The target is a FeoA-like domain-containing protein from Verrucomicrobiota, a member of a family associated with ferrous iron transport. Its binding site spans a short helix and the neighboring strands and loops, where exposed prolines and other nonpolar side chains lie among acidic residues.

Target sequence: MQLSQIKRDGKFRVTKVNPENDSVSQLMSLGLLPGQEIRLTHEAPLGDPIAVSFEGCHMSLRLCDAAEVEVEAV

The starting design is a helical minibinder of 82 residues: SMSLSERALRWWRRKFLGMSPEERANFVKNAYKQIKESGDPELFERHLERAKELVKEEGLEGASEEDISAIGIALYLFELAQ

At the outset, the binder's first helix forms salt bridges with the target's Glu20 and Asp22. Its second helix lies against the target's Met28, Leu33 and Gln36, and its fourth covers Pro19 and Pro34. All structures and binding effects here are computed, not measured.

## Trial 1: Positions 34 and 78

What happens when the binder takes Gln34Arg in helix 2 and Phe78Lys in helix 4? The pair is predicted to destabilize the complex. Gln34 originally touches the target's Leu33 and hydrogen-bonds to its Gln36, while Phe78 rests against its Pro19 and Glu20. The variant has no reliable pose. Losing nonpolar cover on the proline may hurt, but the two effects cannot be separated.

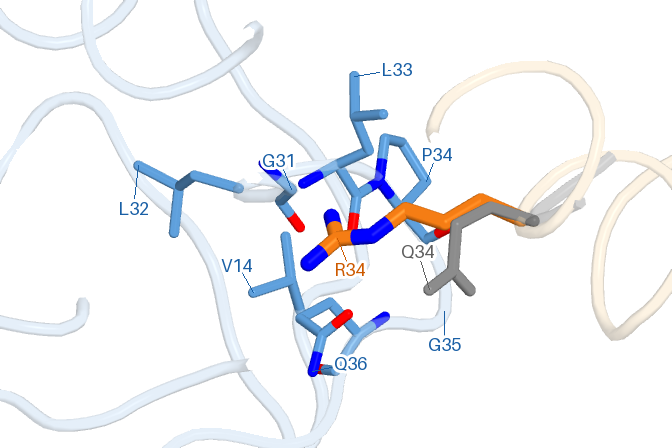
Gln34Arg overlaid on the earlier pose near target Leu33 and Gln36, with the old side chain gray, the new one orange and target residues blue. These views use one predicted model apiece and draw its polar contacts as dashes; the discussion ignores those that don't recur across predictions.

## Trial 2: Aspartate at 34

How does the binder fare with Gln34Asp alone? This substitution is also predicted to destabilize the complex, and its docking is uncertain. Aspartate is shorter than glutamine and may not reach the target's Leu33 and Gln36. It would also bring a negative charge near the target's Glu55.

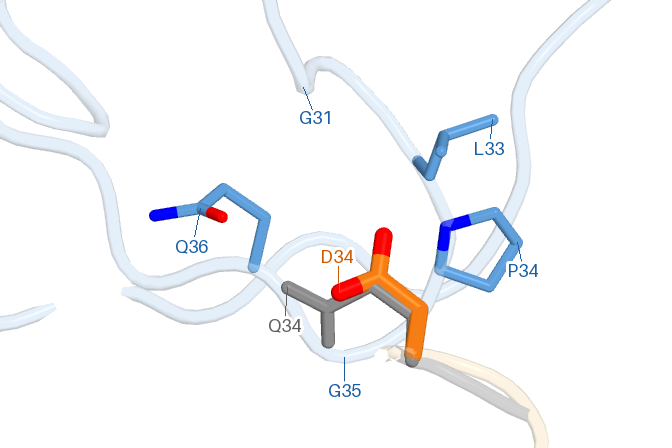
Gln34Asp overlaid on the earlier pose, beside target Leu33 and Gln36.

## Trial 3: Lysine at 34

What about Gln34Lys at the same binder position? Lysine is predicted to stabilize the complex, and the variant becomes the best design so far. It keeps glutamine's contacts with the target's Leu33 and Gln36, including the hydrogen bond, and adds a salt bridge to Glu55. Its long carbon chain and charged tip seem well matched to a nonpolar patch with an acid beside it.

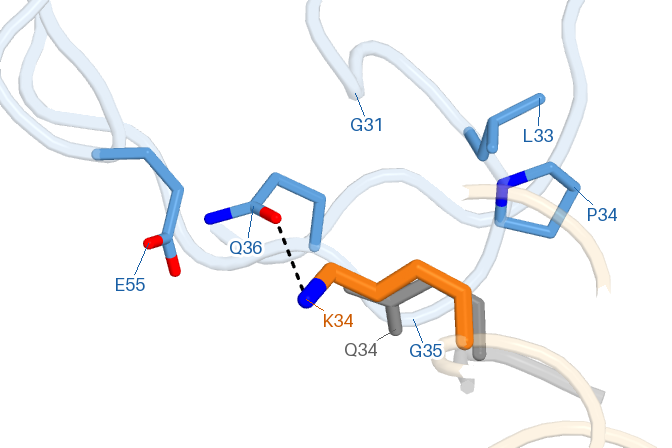
Gln34Lys with target Leu33, Gln36 and Glu55.

## Trial 4: Tyrosine at 34

What does an aromatic ring do here, through Lys34Tyr? The prediction is a less stable complex, so the binder keeps lysine. No dependable pose shows what tyrosine touches, but a neutral side chain cannot form the salt bridge to the target's Glu55, which may explain the loss.

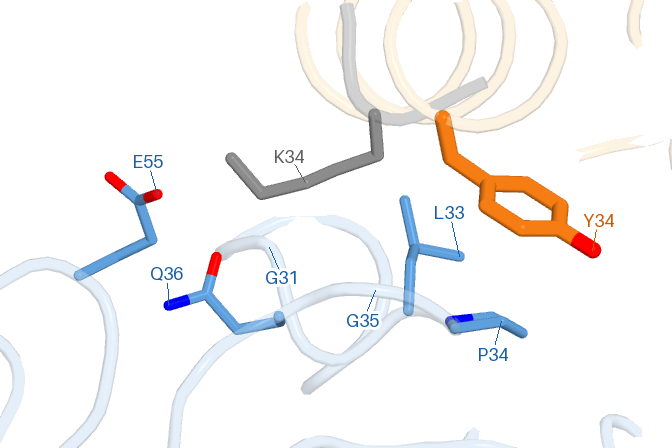
Lys34Tyr with target Leu33, Gln36 and Glu55.

## Trial 5: Positions 35, 39 and 69

How do Ile35Leu in helix 2, Gly39Ile in the following loop and Ser69Ala in helix 4 affect the binder? Together they are predicted to stabilize the complex, and all three are carried forward. None of the old residues has a steady target contact. Now Leu35 meets the target's Pro34 and Ile39 grazes its Thr15 and Pro34, while Ala69 stays out of contact.

Elsewhere, binder Lys34 gains contact with target Gly31, and binder Leu80 gains a backbone hydrogen bond to target Lys16. Better nonpolar cover around the proline is a plausible cause, though no single substitution can take the credit.

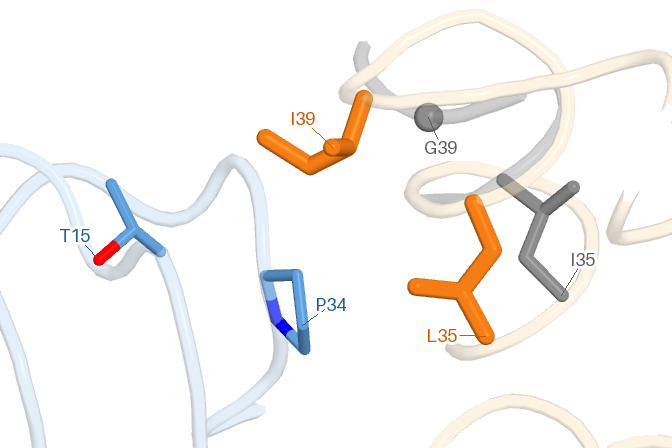
Ile35Leu and Gly39Ile with target Thr15 and Pro34.

## Trial 6: Phenylalanine at 80

What follows from Leu80Phe, near the end of the binder's fourth helix? It is predicted to destabilize the complex greatly. Leucine sits against the target's Pro34 and makes the backbone hydrogen bond to its Lys16, whereas the variant cannot be placed with confidence. The rigid ring may be too bulky for this close approach.

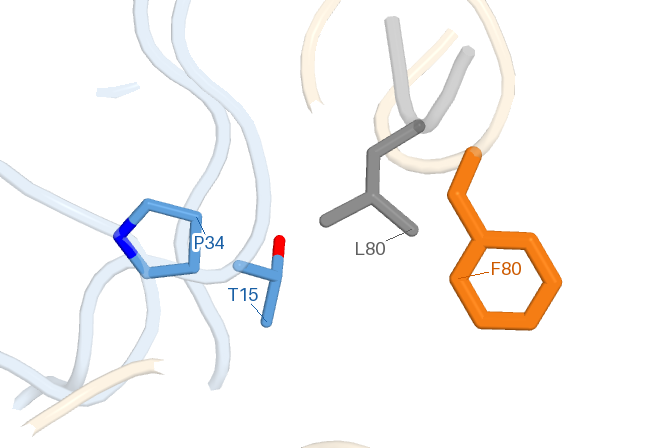
Leu80Phe with target Thr15 and Pro34.

## Trial 7: Leucines at 66 and 78

What if the binder's fourth helix takes Glu66Leu and Phe78Leu? A large stabilization is predicted, making this the best design so far. Position 66 has no steady target contact before or after, and Leu78 touches the target's Pro19 and Glu20 just as phenylalanine does.

Binder Arg7 now also nestles against target Glu20, and binder Ile39 settles onto target Thr15. Meanwhile, the binder's Phe27 and Asn30 lose contact with the target's Ser29 and Gly31, respectively. A smaller residue at 78 may let the binder seat better, but these shifts do not clearly explain so large a gain, and Leu66 may contribute.

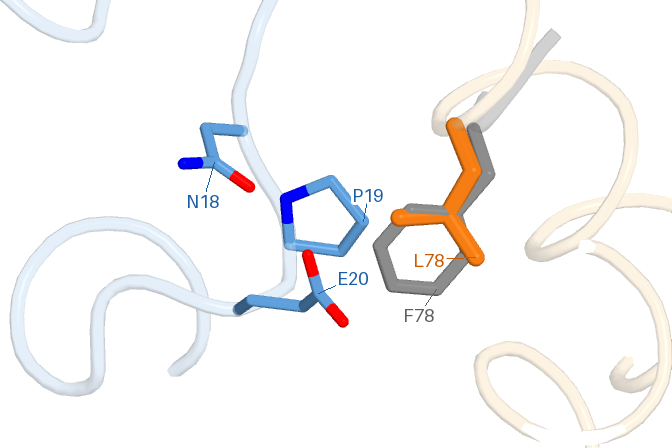
Phe78Leu with target Asn18, Pro19 and Glu20.

## Trial 8: Positions 34, 35 and 38

How do Lys34Tyr, Leu35Ile and Ser38Glu play out in the binder's second helix and adjoining loop? They are predicted to destabilize the complex strongly. Tyr34 hydrogen-bonds to the target's Gln36 and Glu55 but lacks lysine's salt bridge and Leu33 contact. Ile35 still meets target Pro34, and Glu38 presses against target Gly35, which serine only skims.

The binder's Met19 and Phe27 gain contact with target Ser29, while its Ile39 leaves target Thr15. The new contacts apparently do not make up for the lost ones.

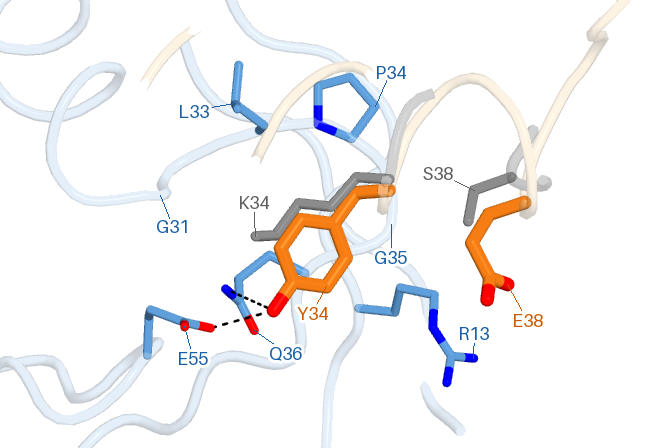
Lys34Tyr and Ser38Glu with target Leu33, Gly35, Gln36 and Glu55.

## Trial 9: Proline at 15

What does Lys15Pro do in the binder's first helix? The complex is predicted to be far less stable, with no trustworthy pose. The substitution removes a salt bridge to the target's Asp22. Proline also lacks the backbone NH that a helix uses for hydrogen bonding, so it may distort the segment carrying the binder's Arg7 and Trp11.

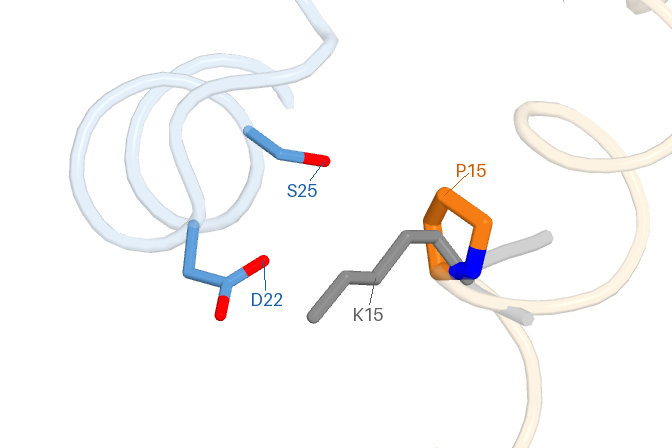
Lys15Pro overlaid on the earlier pose, near target Asp22 and Ser25.

## Trial 10: Tyrosine at 78

How does the binder respond to Leu78Tyr? This one substitution is predicted to destabilize the complex sharply. Tyrosine keeps leucine's contact with the target's Pro19 but loses Glu20, and binder Arg7 loses both its packing and its salt bridge with that glutamate. The larger, more polar ring seems to disturb a neighboring interaction as well as its own.

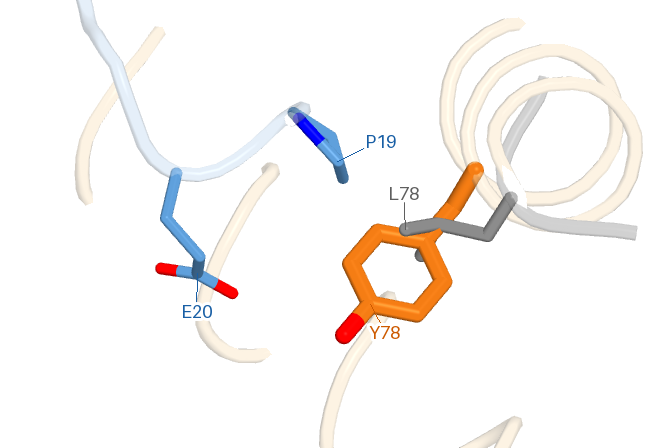
Leu78Tyr with target Pro19 and Glu20, the old binder overlaid on the new pose.

## Trial 11: Positive charges at 35 and 77

What comes of giving the binder Leu35Arg and Leu77Lys? The predicted result is a major destabilization. Leu35 normally touches the target's Pro34, and Leu77 sits among its Val17, Pro19, Met28 and Pro34. The variant's placement is unresolved, but burying a charge in this nonpolar patch would probably mean shedding water without gaining an ionic partner.

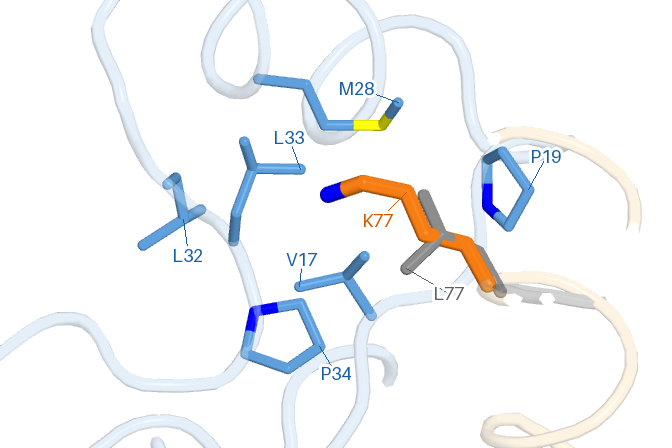
Leu77Lys overlaid on the earlier pose, among target Val17, Pro19, Met28 and Pro34.

## Trial 12: Positions 34, 80 and 81

What if Lys34Ser is combined with Leu80Glu and Ala81Arg near the binder's C-terminus? The set is predicted to destabilize the complex. Ser34 only brushes the target, giving up lysine's hydrogen bond and salt bridge, and binder Ile39 loses target Thr15. Glu80 retains the backbone hydrogen bond to target Lys16.

Where alanine hardly reaches the target, Arg81 lies against its Val17 and Asn18 and forms salt bridges with its Glu68 and Glu70. Even these additions appear too little to offset the other changes.

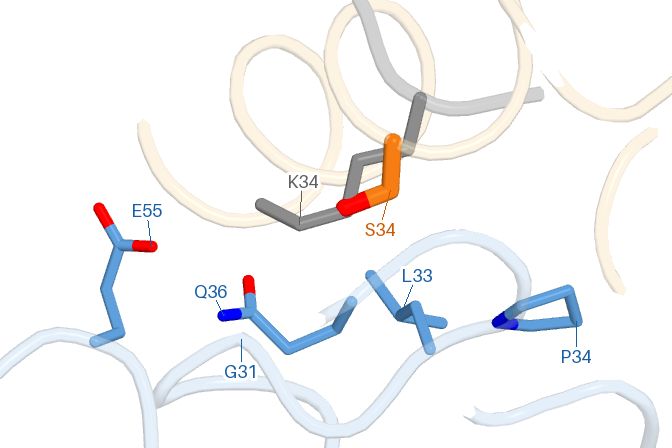
Lys34Ser with target Leu33, Gln36 and Glu55.

## Trial 13: Positions 34, 39 and 77

Where do Lys34Met, Ile39Val and Leu77Arg leave the binder? They are predicted to destabilize the complex severely, and no clear binding mode emerges. Methionine cannot keep the salt bridge to target Glu55, valine has less reach toward target Thr15 and Pro34, and arginine brings charge to the nonpolar patch under Leu77. Any of these could contribute.

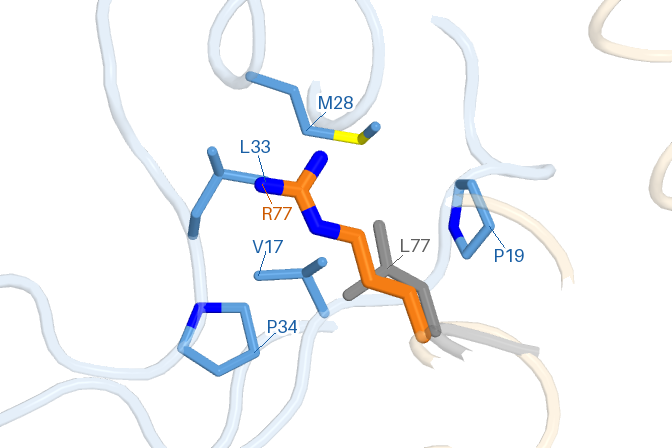
Leu77Arg overlaid on the earlier pose, among target Val17, Pro19, Met28 and Pro34.

## Trial 14: Positions 7, 34 and 35

What is the effect of Arg7Ser, Lys34Arg and Leu35Ile across the binder's first two helices? A much less stable complex is predicted, without a reliable pose. Serine cannot replace Arg7's salt bridge to target Glu20. The other substitutions preserve charge or nonpolar character but alter the shapes facing target Glu55 and Pro34, so they cannot be assumed harmless.

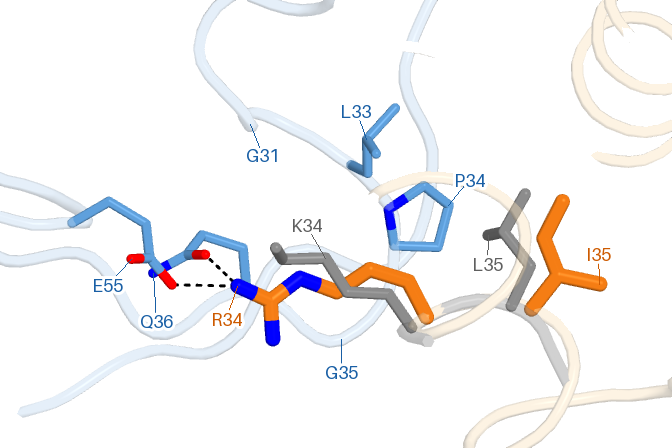
Lys34Arg and Leu35Ile with target Leu33, Pro34, Gln36 and Glu55.

## Trial 15: Positions 15 and 38

How does the binder do with Lys15Tyr and Ser38Met? These substitutions are predicted to destabilize the complex. Tyr15 touches the target's Asp22 and Ser25 but trades the Asp22 salt bridge for a hydrogen bond. Met38 makes fuller contact with target Pro34 than serine does.

Elsewhere, binder Lys34 loses its salt bridge, and the binder's Ile39 and Leu77 part from target Thr15 and Met28, respectively. The cost seems to be spread across the interface.

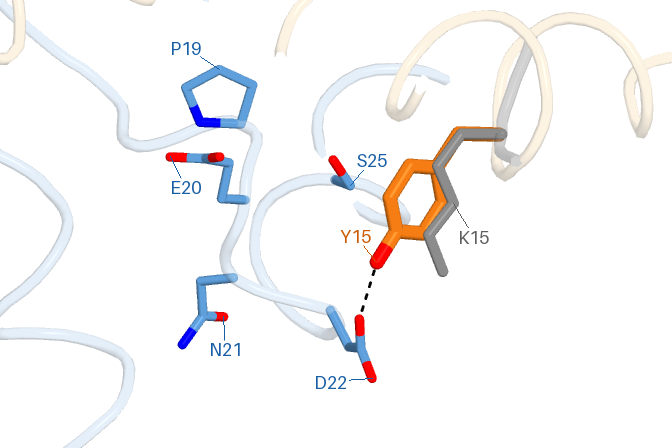
Lys15Tyr with target Asp22 and Ser25.

## Trial 16: Positions 7 and 78

What happens with Arg7Asn and Leu78His, in the binder's first and fourth helices? Strong destabilization is predicted, and the variant's position is uncertain. Both original residues contact the target's Glu20. Asparagine cannot supply the salt bridge, and histidine's polar ring may suit the adjacent target Pro19 less well than leucine does.

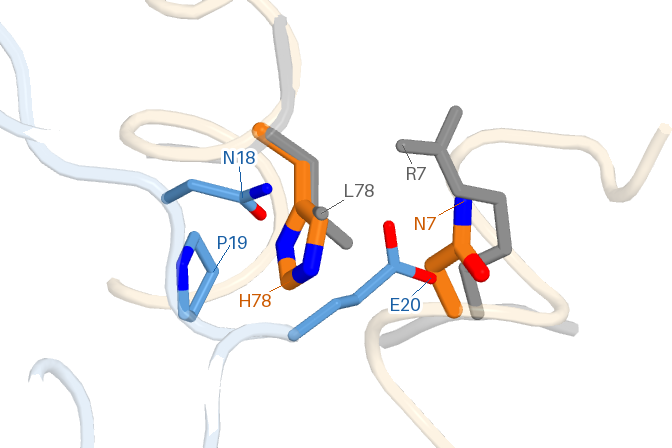
Leu78His and Arg7Asn overlaid on the earlier pose, near target Pro19 and Glu20.

## Trial 17: Positions 19 and 80

What do Met19Ser, in a binder loop, and Leu80Asp, in helix 4, do together? They are predicted to destabilize the complex by a wide margin. Ser19 loses methionine's faint contact with target Ser29. Asp80 keeps the backbone hydrogen bond to target Lys16 and also leans against that residue, while binder Ile39 loses target Thr15. These modest changes do not readily explain so large an effect.

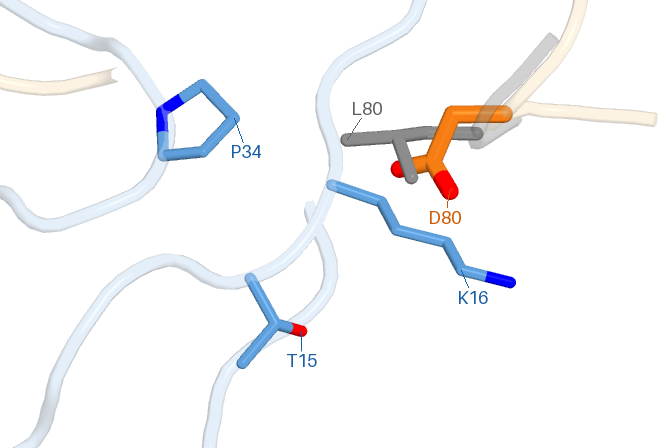
Leu80Asp with target Thr15, Lys16 and Pro34.

## What the target wants

The best design overall comes from trial 7. It carries Gln34Lys, Ile35Leu, Gly39Ile, Glu66Leu, Ser69Ala and Phe78Leu, and is predicted to form a far more stable complex than the starting design, with a confidently modelled interface.

Final sequence: SMSLSERALRWWRRKFLGMSPEERANFVKNAYKKLKESIDPELFERHLERAKELVKEEGLEGASELDIAAIGIALYLLELAQ

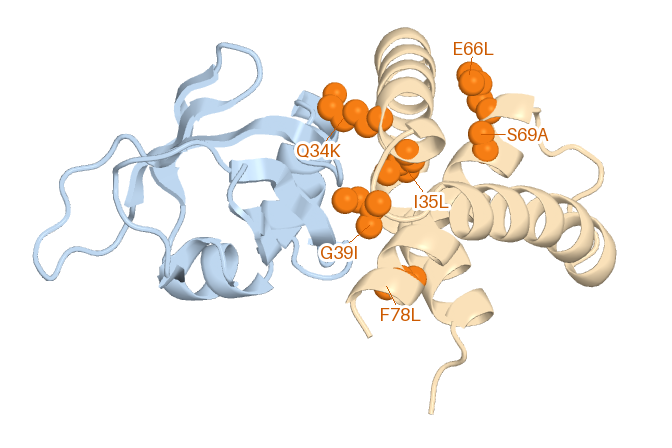
The final complex, with the target pale blue, the binder pale orange and side chains that differ from the start as orange spheres.

The predictions favor aliphatic side chains over the target's prolines. Binder Leu77 covers the patch formed by the target's Val17, Pro19, Met28 and Pro34, with Leu78 beside Pro19, and Leu35 and Ile39 around Pro34. The binder's Trp11 and Phe27 add contact with target Met28, though neither is varied. Leucine is also favored at binder position 80, where a backbone hydrogen bond reaches target Lys16.

Around this center, the predictions favor positive binder residues paired with target acids: Arg7 with Glu20, Lys15 with Asp22 and Lys34 with Glu55. Lysine at 34 is the only gain isolated by a single substitution.

They disfavor tyrosine at binder position 78, phenylalanine at 80, proline at 15, and aspartate or tyrosine at 34. Combined substitutions also argue, less directly, against charge at 35, 77 or 80, against shortening Arg7, and against adding contacts at the edge of the site at the expense of the established salt bridges.